Minibinder variants against tubulin-specific chaperone A

An arginine stands out on the helical face of tubulin-specific chaperone A from Streptophytina, between a small hydrophobic patch and a run of charged side chains. In the starting model of a 68-residue minibinder, acidic residues from helices 1 and 3 both paired with it.

Target sequence: MSDVKSLKLRAGICKRLLKELKSYETEVEKDAARVEEMKASGADSHDIKQQENVLAESRMMVPDCRKRLEAAYYDLESTVDGARDDTALVDTSEFKEALEILAEASQVVG

Starting binder: SEAYIIFSRQLRELARRVDNGETTLEQAIEDFNEILRQMEEADPALLEALREEIESLGEAIREFADAQ

Predicted structure:
């Protein structure tokens, strides 16, 4: 596998995990708001409990996604480090995108 | 709609299997094509509604293939 294709693959994995994490976090906020809305409107306690179960399920997706993103981040960072001294690679769009993805992921992993 | 949710989940789960190395390239391509066929049969408008997810999965598969 060429170093350019490895950069593209690993950056793509990180990018998709970043988008997925944002989607799960949005889903959690939506589910939590629904629980609060039901409580404020005096919904049936059984219906509130069912919605709380939905919220609990969506909450479990976030830490799993963060764990996968952390692993992908270190994999990409290692790949970028290996490519840093290669003049044929550092000017590629793949290398530049990998740096952008690393910067974005570091804000979420750290 | 229920169809949108079902197919959106299927697309995301296949992309995850590809990215985690939990499938072969051949199986991923077969599964991708089958999901698309089922979407078109259920409602052709789903292809545009889920365009972003379809494109993301296609890119994951292409990157996986190129890395083989």
């Amino acid at each position: 596998m060429s170093d350019v294709k490895s950069l593209k693959l690993r950056a793509g994995i990180c990018k998709r995990l970043l988008k997925e994490l944002k989607s799960y976090e949005t889903e959690v906020e939506k589910d939590a708001a629904r629980v609060e809305e039901m409580k404020a409107s005096g919904a049936d306690s059984h219906d509130i409990k069912q919605q709380e179960n939905v919220l609990a399920e969506s909450r479990m997706m976030v830490p799993d996604c963060r764990k996968r993103l952390e692993a992908a981040y270190y994999d990409l960072e290692s790949t970028v480090d290996g490519a840093r001294d290669d003049t044929a690679l550092v000017d590629t769009s793949e290398f530049k995108e990998a740096l952008e993805i690393l910067a974005e992921a570091s804000q979420v992993v750290g | 709609s229920e169809a949108y949710i079902i197919f959106s989940r299927q697309l995301r789960e296949l992309a995850r299997r590809v990215d985690n190395g939990e499938t072969t390239l051949e199986q991923a391509i077969e599964d991708f094509n089958e999901i698309l066929r089922q979407m078109e049969e259920a409602d052709p408008a789903l292809l545009e509604a889920l365009r972003e997810e379809i494109e993301s999965l296609g890119e994951a598969i292409r990157e996986f293939a190129d890395a083989q």

Every structure and outcome here came from computation, and none was measured in an assay. All mutations were in the binder, and each mutant was built on the running best, initially the starting design.

A60Y replaced a helix 3 alanine that rested against target Arg16. This mutant was predicted to bind more weakly than the start. It had no reliable placement, perhaps because the ring needed more room than was available.

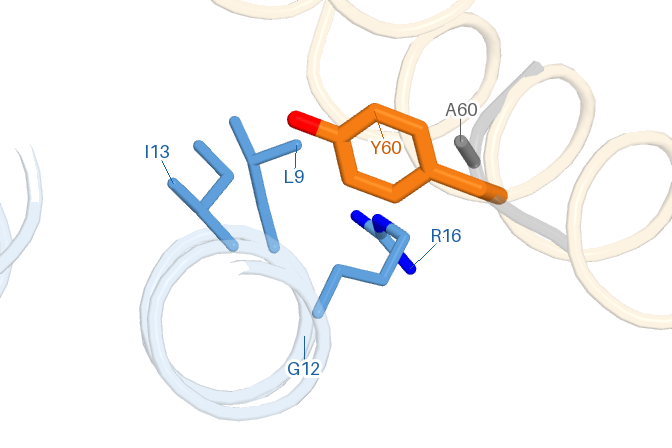
A60Y overlaid on the earlier pose near target Ile13 and Arg16, with the old side chain gray, the new one orange and target residues blue. The close-ups each come from a single predicted structure, whose polar contacts are dashed; the text counts only contacts that most of the models share.

Q38E changed a helix 2 glutamine with no steady target contact. With it, the modelled complex was weaker. The glutamate formed a salt bridge with target Arg16, but in a different pose, which presumably cost more than the bridge supplied.

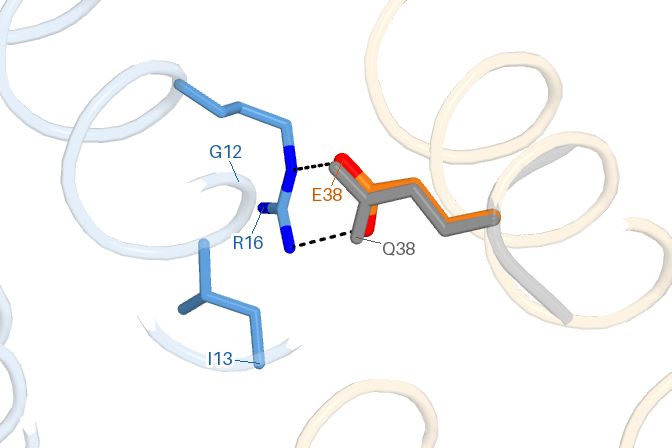
Q38E near target Gly12, Ile13 and Arg16, with the old binder overlaid on the new pose.

R16L and A67I came together. Binder Arg16, on helix 1, had paired with target Glu20, hydrogen-bonded to target Tyr24 and lain against the like-charged target Arg68, while binder Ala67 touched target Met1. Judged against the start, the pair greatly diminished predicted binding. No dependable pose emerged, and neither mutation could be blamed alone.

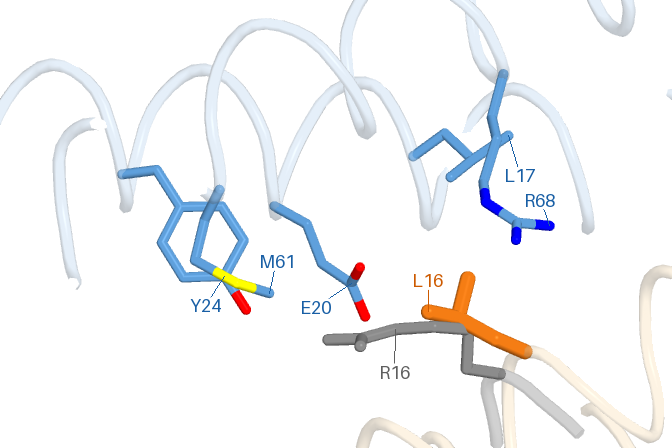
R16L beside target Glu20, Tyr24 and Arg68.

S56D and A60D put two acids on helix 3, where the serine had grazed target Arg16 and the alanine had rested on it. The computed interaction lost strength. The binder sat differently and neither aspartate held a contact, so a nearby arginine did not guarantee a salt bridge.

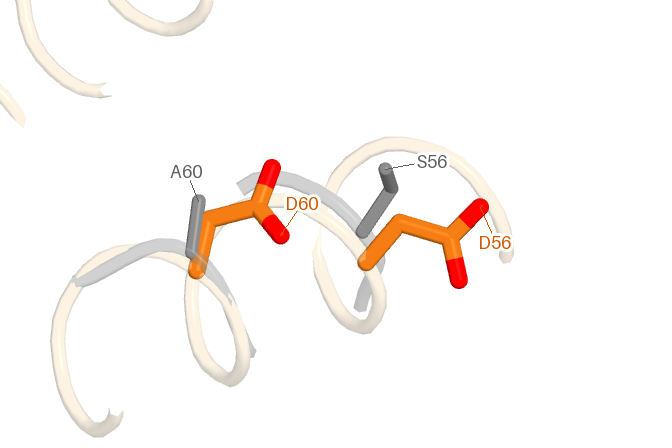
S56D and A60D, with the old binder overlaid on the new pose.

R16A alone trimmed the binder arginine that met target Glu20, Tyr24 and Arg68. This mutant was predicted to bind more strongly and became the running best. The alanine only brushed target Arg68, and the pose shifted. Binder Tyr4 gained a hydrogen bond to target Glu27, while binder Ile5 and Arg9 met target Glu57 through packing and a salt bridge. Helix 3 lost its salt bridges to target Lys8 and, from binder Glu52, to target Lys19. Removing both bulk and charge repulsion probably let helix 1 settle.

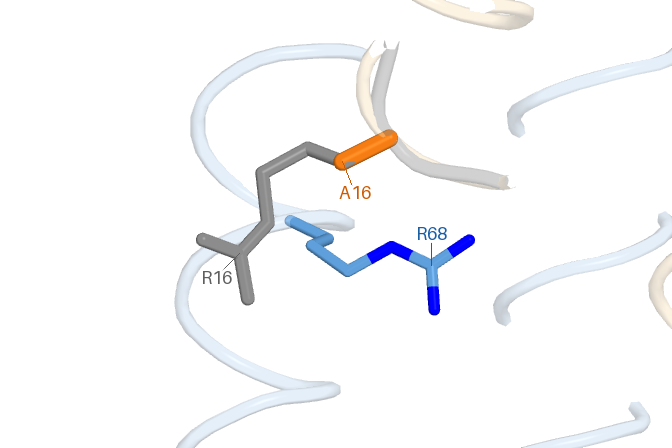
R16A beside target Arg68, with the old binder overlaid on the new pose.

D19E lengthened a helix 1 aspartate that lay on target Ile13 and formed salt bridges with target Arg16 and Arg68. Once it was introduced, the predicted complex was far weaker, with no trustworthy pose. The charge was unchanged, suggesting that the carboxylate's exact reach mattered.

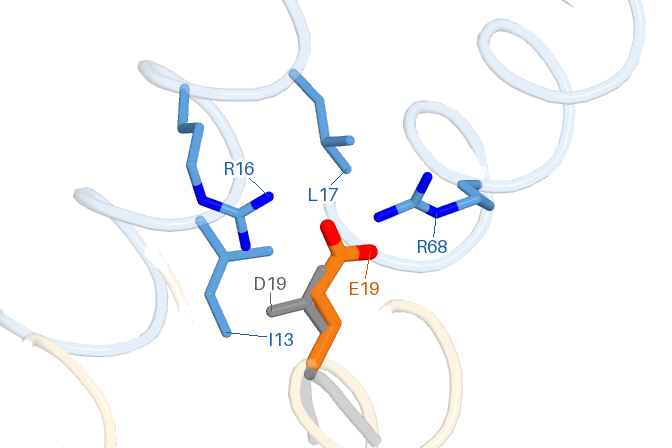
D19E overlaid on the earlier pose near target Ile13, Arg16 and Arg68.

D19V and E59D replaced that same bridging aspartate and shortened a helix 3 glutamate lying against target Arg16. Relative to the running best, they sharply reduced expected binding. The binder could not be placed reliably. Losing the acid between two arginines was a plausible cause, though it was not isolated.

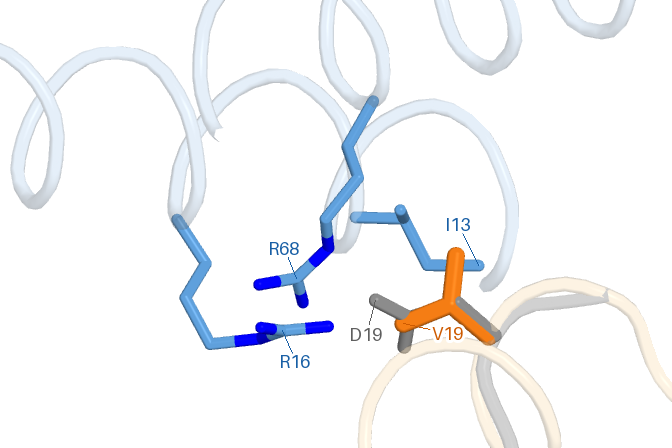
D19V overlaid on the earlier pose near target Ile13, Arg16 and Arg68.

S56E and A67R altered a serine hydrogen-bonded to target Glu20 and an alanine nestled against target Met1 and Leu9. The modelled interaction lost much of its strength, and its geometry became uncertain. An acid facing an acid, or a large charged group on a hydrophobic patch, could have been responsible.

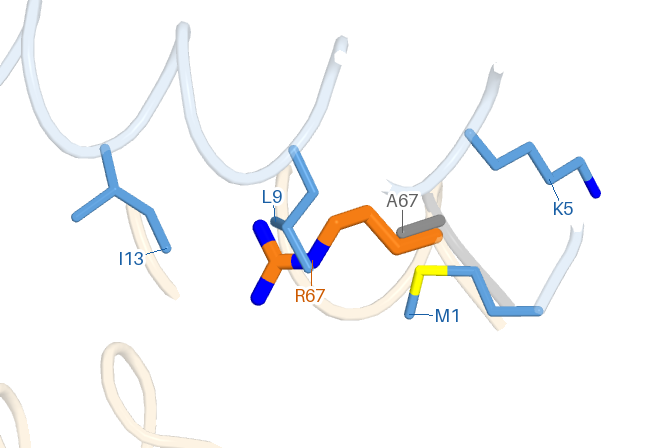
A67R overlaid on the earlier pose near target Met1, Lys5 and Leu9.

A60W enlarged the alanine that now only skimmed target Arg16. This mutant was predicted to bind far more weakly and had no settled pose. As with tyrosine, the ring probably crowded the target helix.

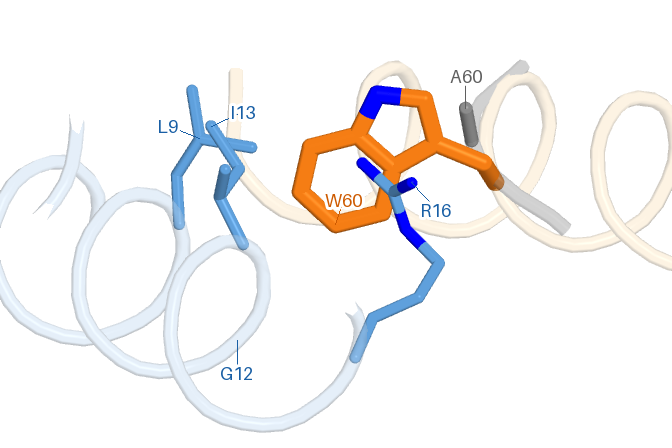
A60W overlaid on the earlier pose near target Gly12, Ile13 and Arg16.

A67V added two methyl groups at the end of helix 3, where the alanine touched target Met1 and Leu9. The computed complex was about as tight as before, and the alanine stayed. Valine kept both contacts and reached target Lys5, apparently tolerated without benefit.

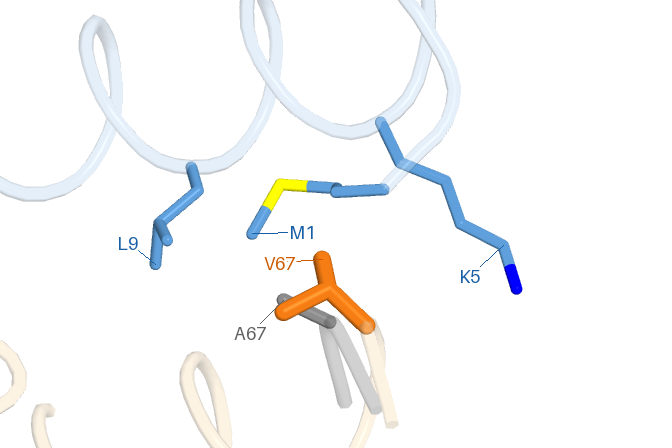
A67V beside target Met1, Lys5 and Leu9.

A15R changed a helix 1 alanine in marginal contact with target Arg68. Judged against the running best, it greatly diminished predicted binding. No convincing pose remained, possibly because a long, positive side chain was repelled by the target's arginines.

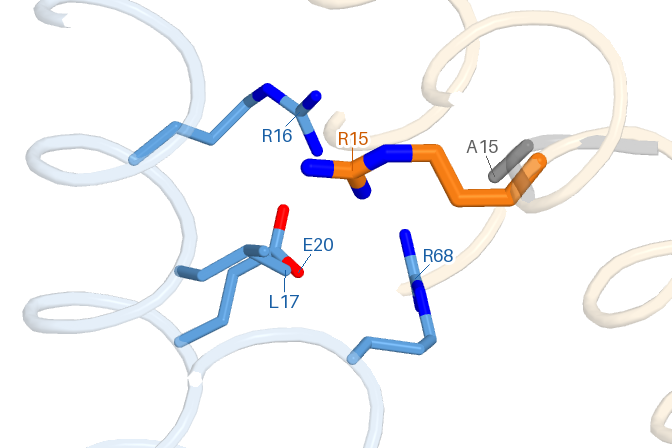
A15R overlaid on the earlier pose near target Arg16, Glu20 and Arg68.

E63N replaced a helix 3 glutamate that covered target Gly12 and formed a salt bridge with target Arg16. The predicted interaction gained a great deal of strength, making this the running best. The asparagine lay against target Leu9 and hydrogen-bonded to its backbone, and binder Ser56 gained a hydrogen bond to target Arg16. A short amide, able to donate a hydrogen bond, seemed to suit this close approach better than a long acid.

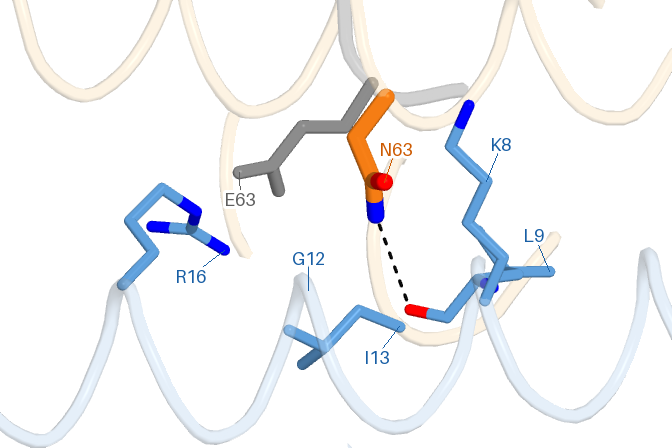
E63N beside target Leu9, Gly12 and Arg16.

D19W swapped the aspartate contacting target Ile13, Arg16 and Arg68 for tryptophan. This mutant was expected to bind far more weakly, and its placement was unresolved. Together with the glutamate and valine mutants, it suggested that the position needed both negative charge and a short side chain.

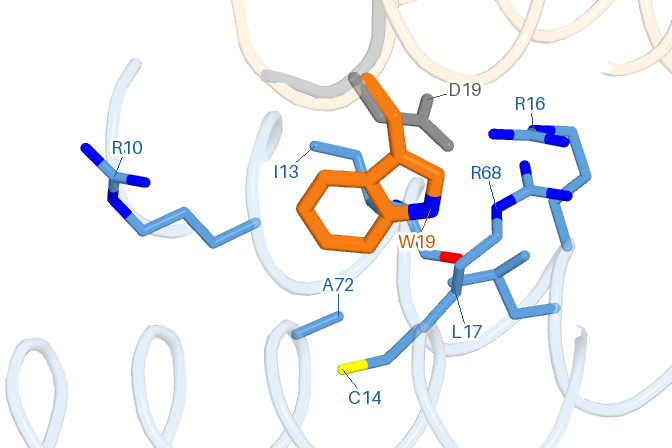
D19W overlaid on the earlier pose near target Ile13, Arg16, Leu17 and Arg68.

N63I and F64D changed the asparagine bonded to the backbone of target Leu9 and a phenylalanine that grazed the same leucine. With both introduced, the modelled complex was much weaker. The isoleucine touched target Leu9, Gly12 and Arg16 without the hydrogen bond, while the aspartate still only grazed the leucine. Either the lost bond or disturbed packing within the binder might have explained the drop.

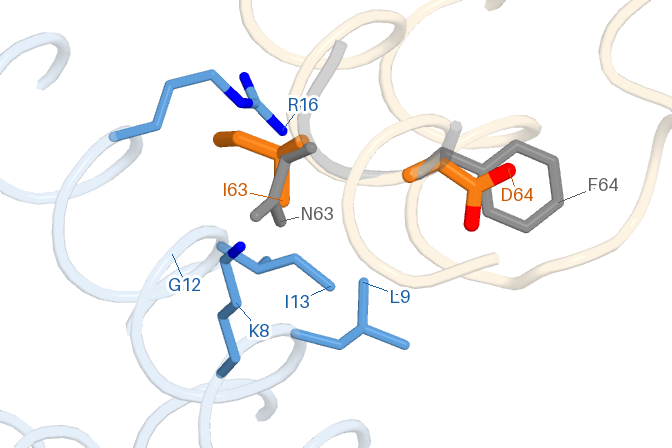
N63I and F64D beside target Leu9, Gly12 and Arg16.

E52F replaced a helix 3 glutamate hydrogen-bonded to target Ser23. Compared with the running best, it improved predicted binding and was carried forward. The ring lay across target Glu20, Ser23 and Tyr24, while binder Ser56 lost its hydrogen bonds to target Arg16 and Glu20. Broader packing, and one less acid near target Glu20, probably outweighed those losses.

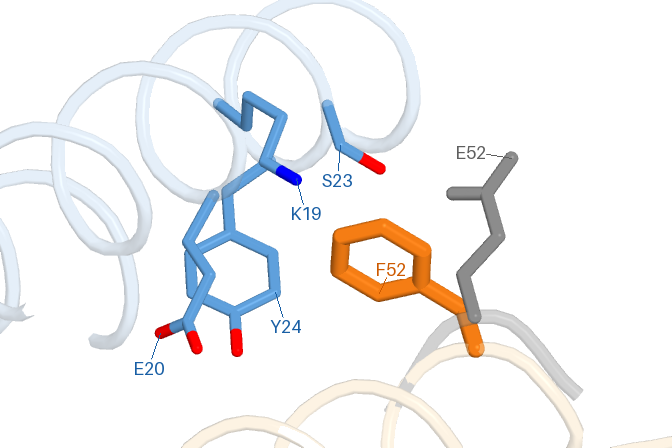
E52F beside target Glu20, Ser23 and Tyr24.

F32Y and E59D changed a helix 2 phenylalanine with no steady target contact and a glutamate that now touched target Arg16 and paired with target Lys19. The computed interaction gained strength, and both were kept. The tyrosine stayed off the target, the aspartate lost the salt bridge and only brushed the arginine, and binder Asn63 gained contact with target Gly12. These contacts did not clearly explain the gain, and neither mutation could be credited alone.

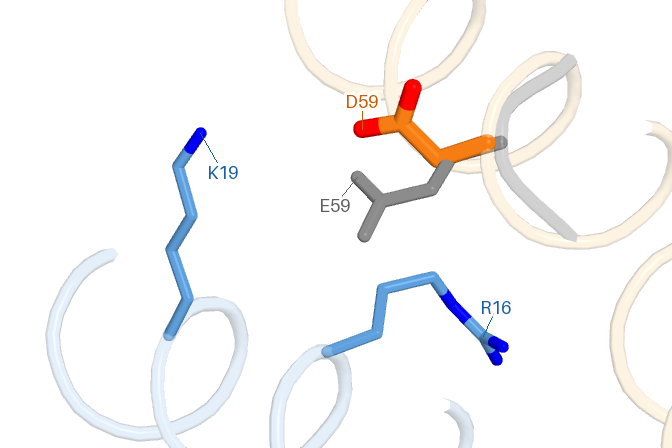
E59D beside target Arg16 and Lys19.

R12V replaced a helix 1 arginine that lay along target Tyr24 and Met61 and formed a salt bridge with target Glu57. This mutant was predicted to bind far more weakly and lacked a reliable pose. Valine presumably had neither the reach nor the charge to do those jobs.

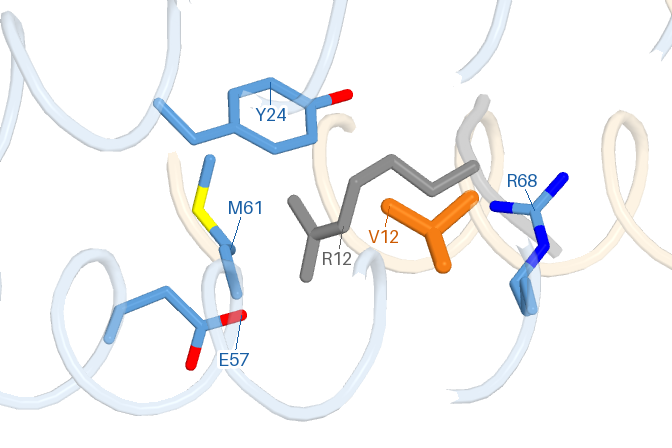
R12V overlaid on the earlier pose near target Tyr24, Glu57 and Met61.

The best design overall carried R16A, F32Y, E52F, E59D and E63N. It had a confidently modelled interface and was predicted to bind far more strongly than the start.

Final binder: SEAYIIFSRQLRELAARVDNGETTLEQAIEDYNEILRQMEEADPALLEALRFEIESLGDAIRNFADAQ

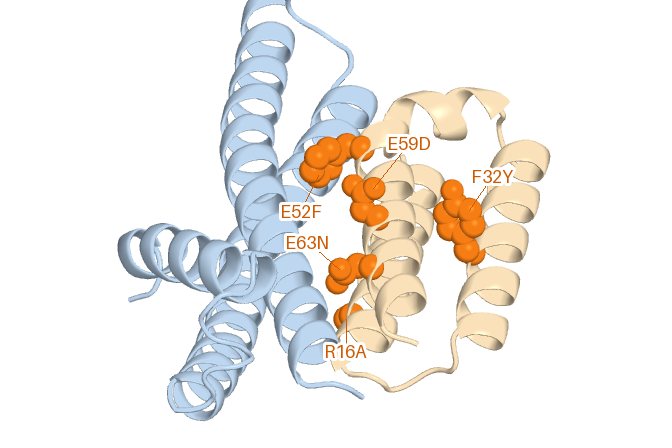
The whole final complex, with the target pale blue, the binder pale orange and side chains that differ from the start as orange spheres.

The predictions favored a binder that met this target with helices 1 and 3. On helix 1, they favored a short acid, Asp19, between target Arg16 and Arg68, small residues at binder positions 15 and 16, and the long, positive Arg12 reaching target Glu57. Binder Tyr4, Ile5 and Arg9 added contacts but were never varied. On helix 3, they favored aromatic Phe52 against target Tyr24, small Ala60 by target Arg16, the Asn63 amide at the backbone of target Leu9, and alanine or valine at binder position 67. They disfavored replacing binder Asp19 or Arg12, putting large rings at binder position 60, and bringing positive charge close to target Arg68.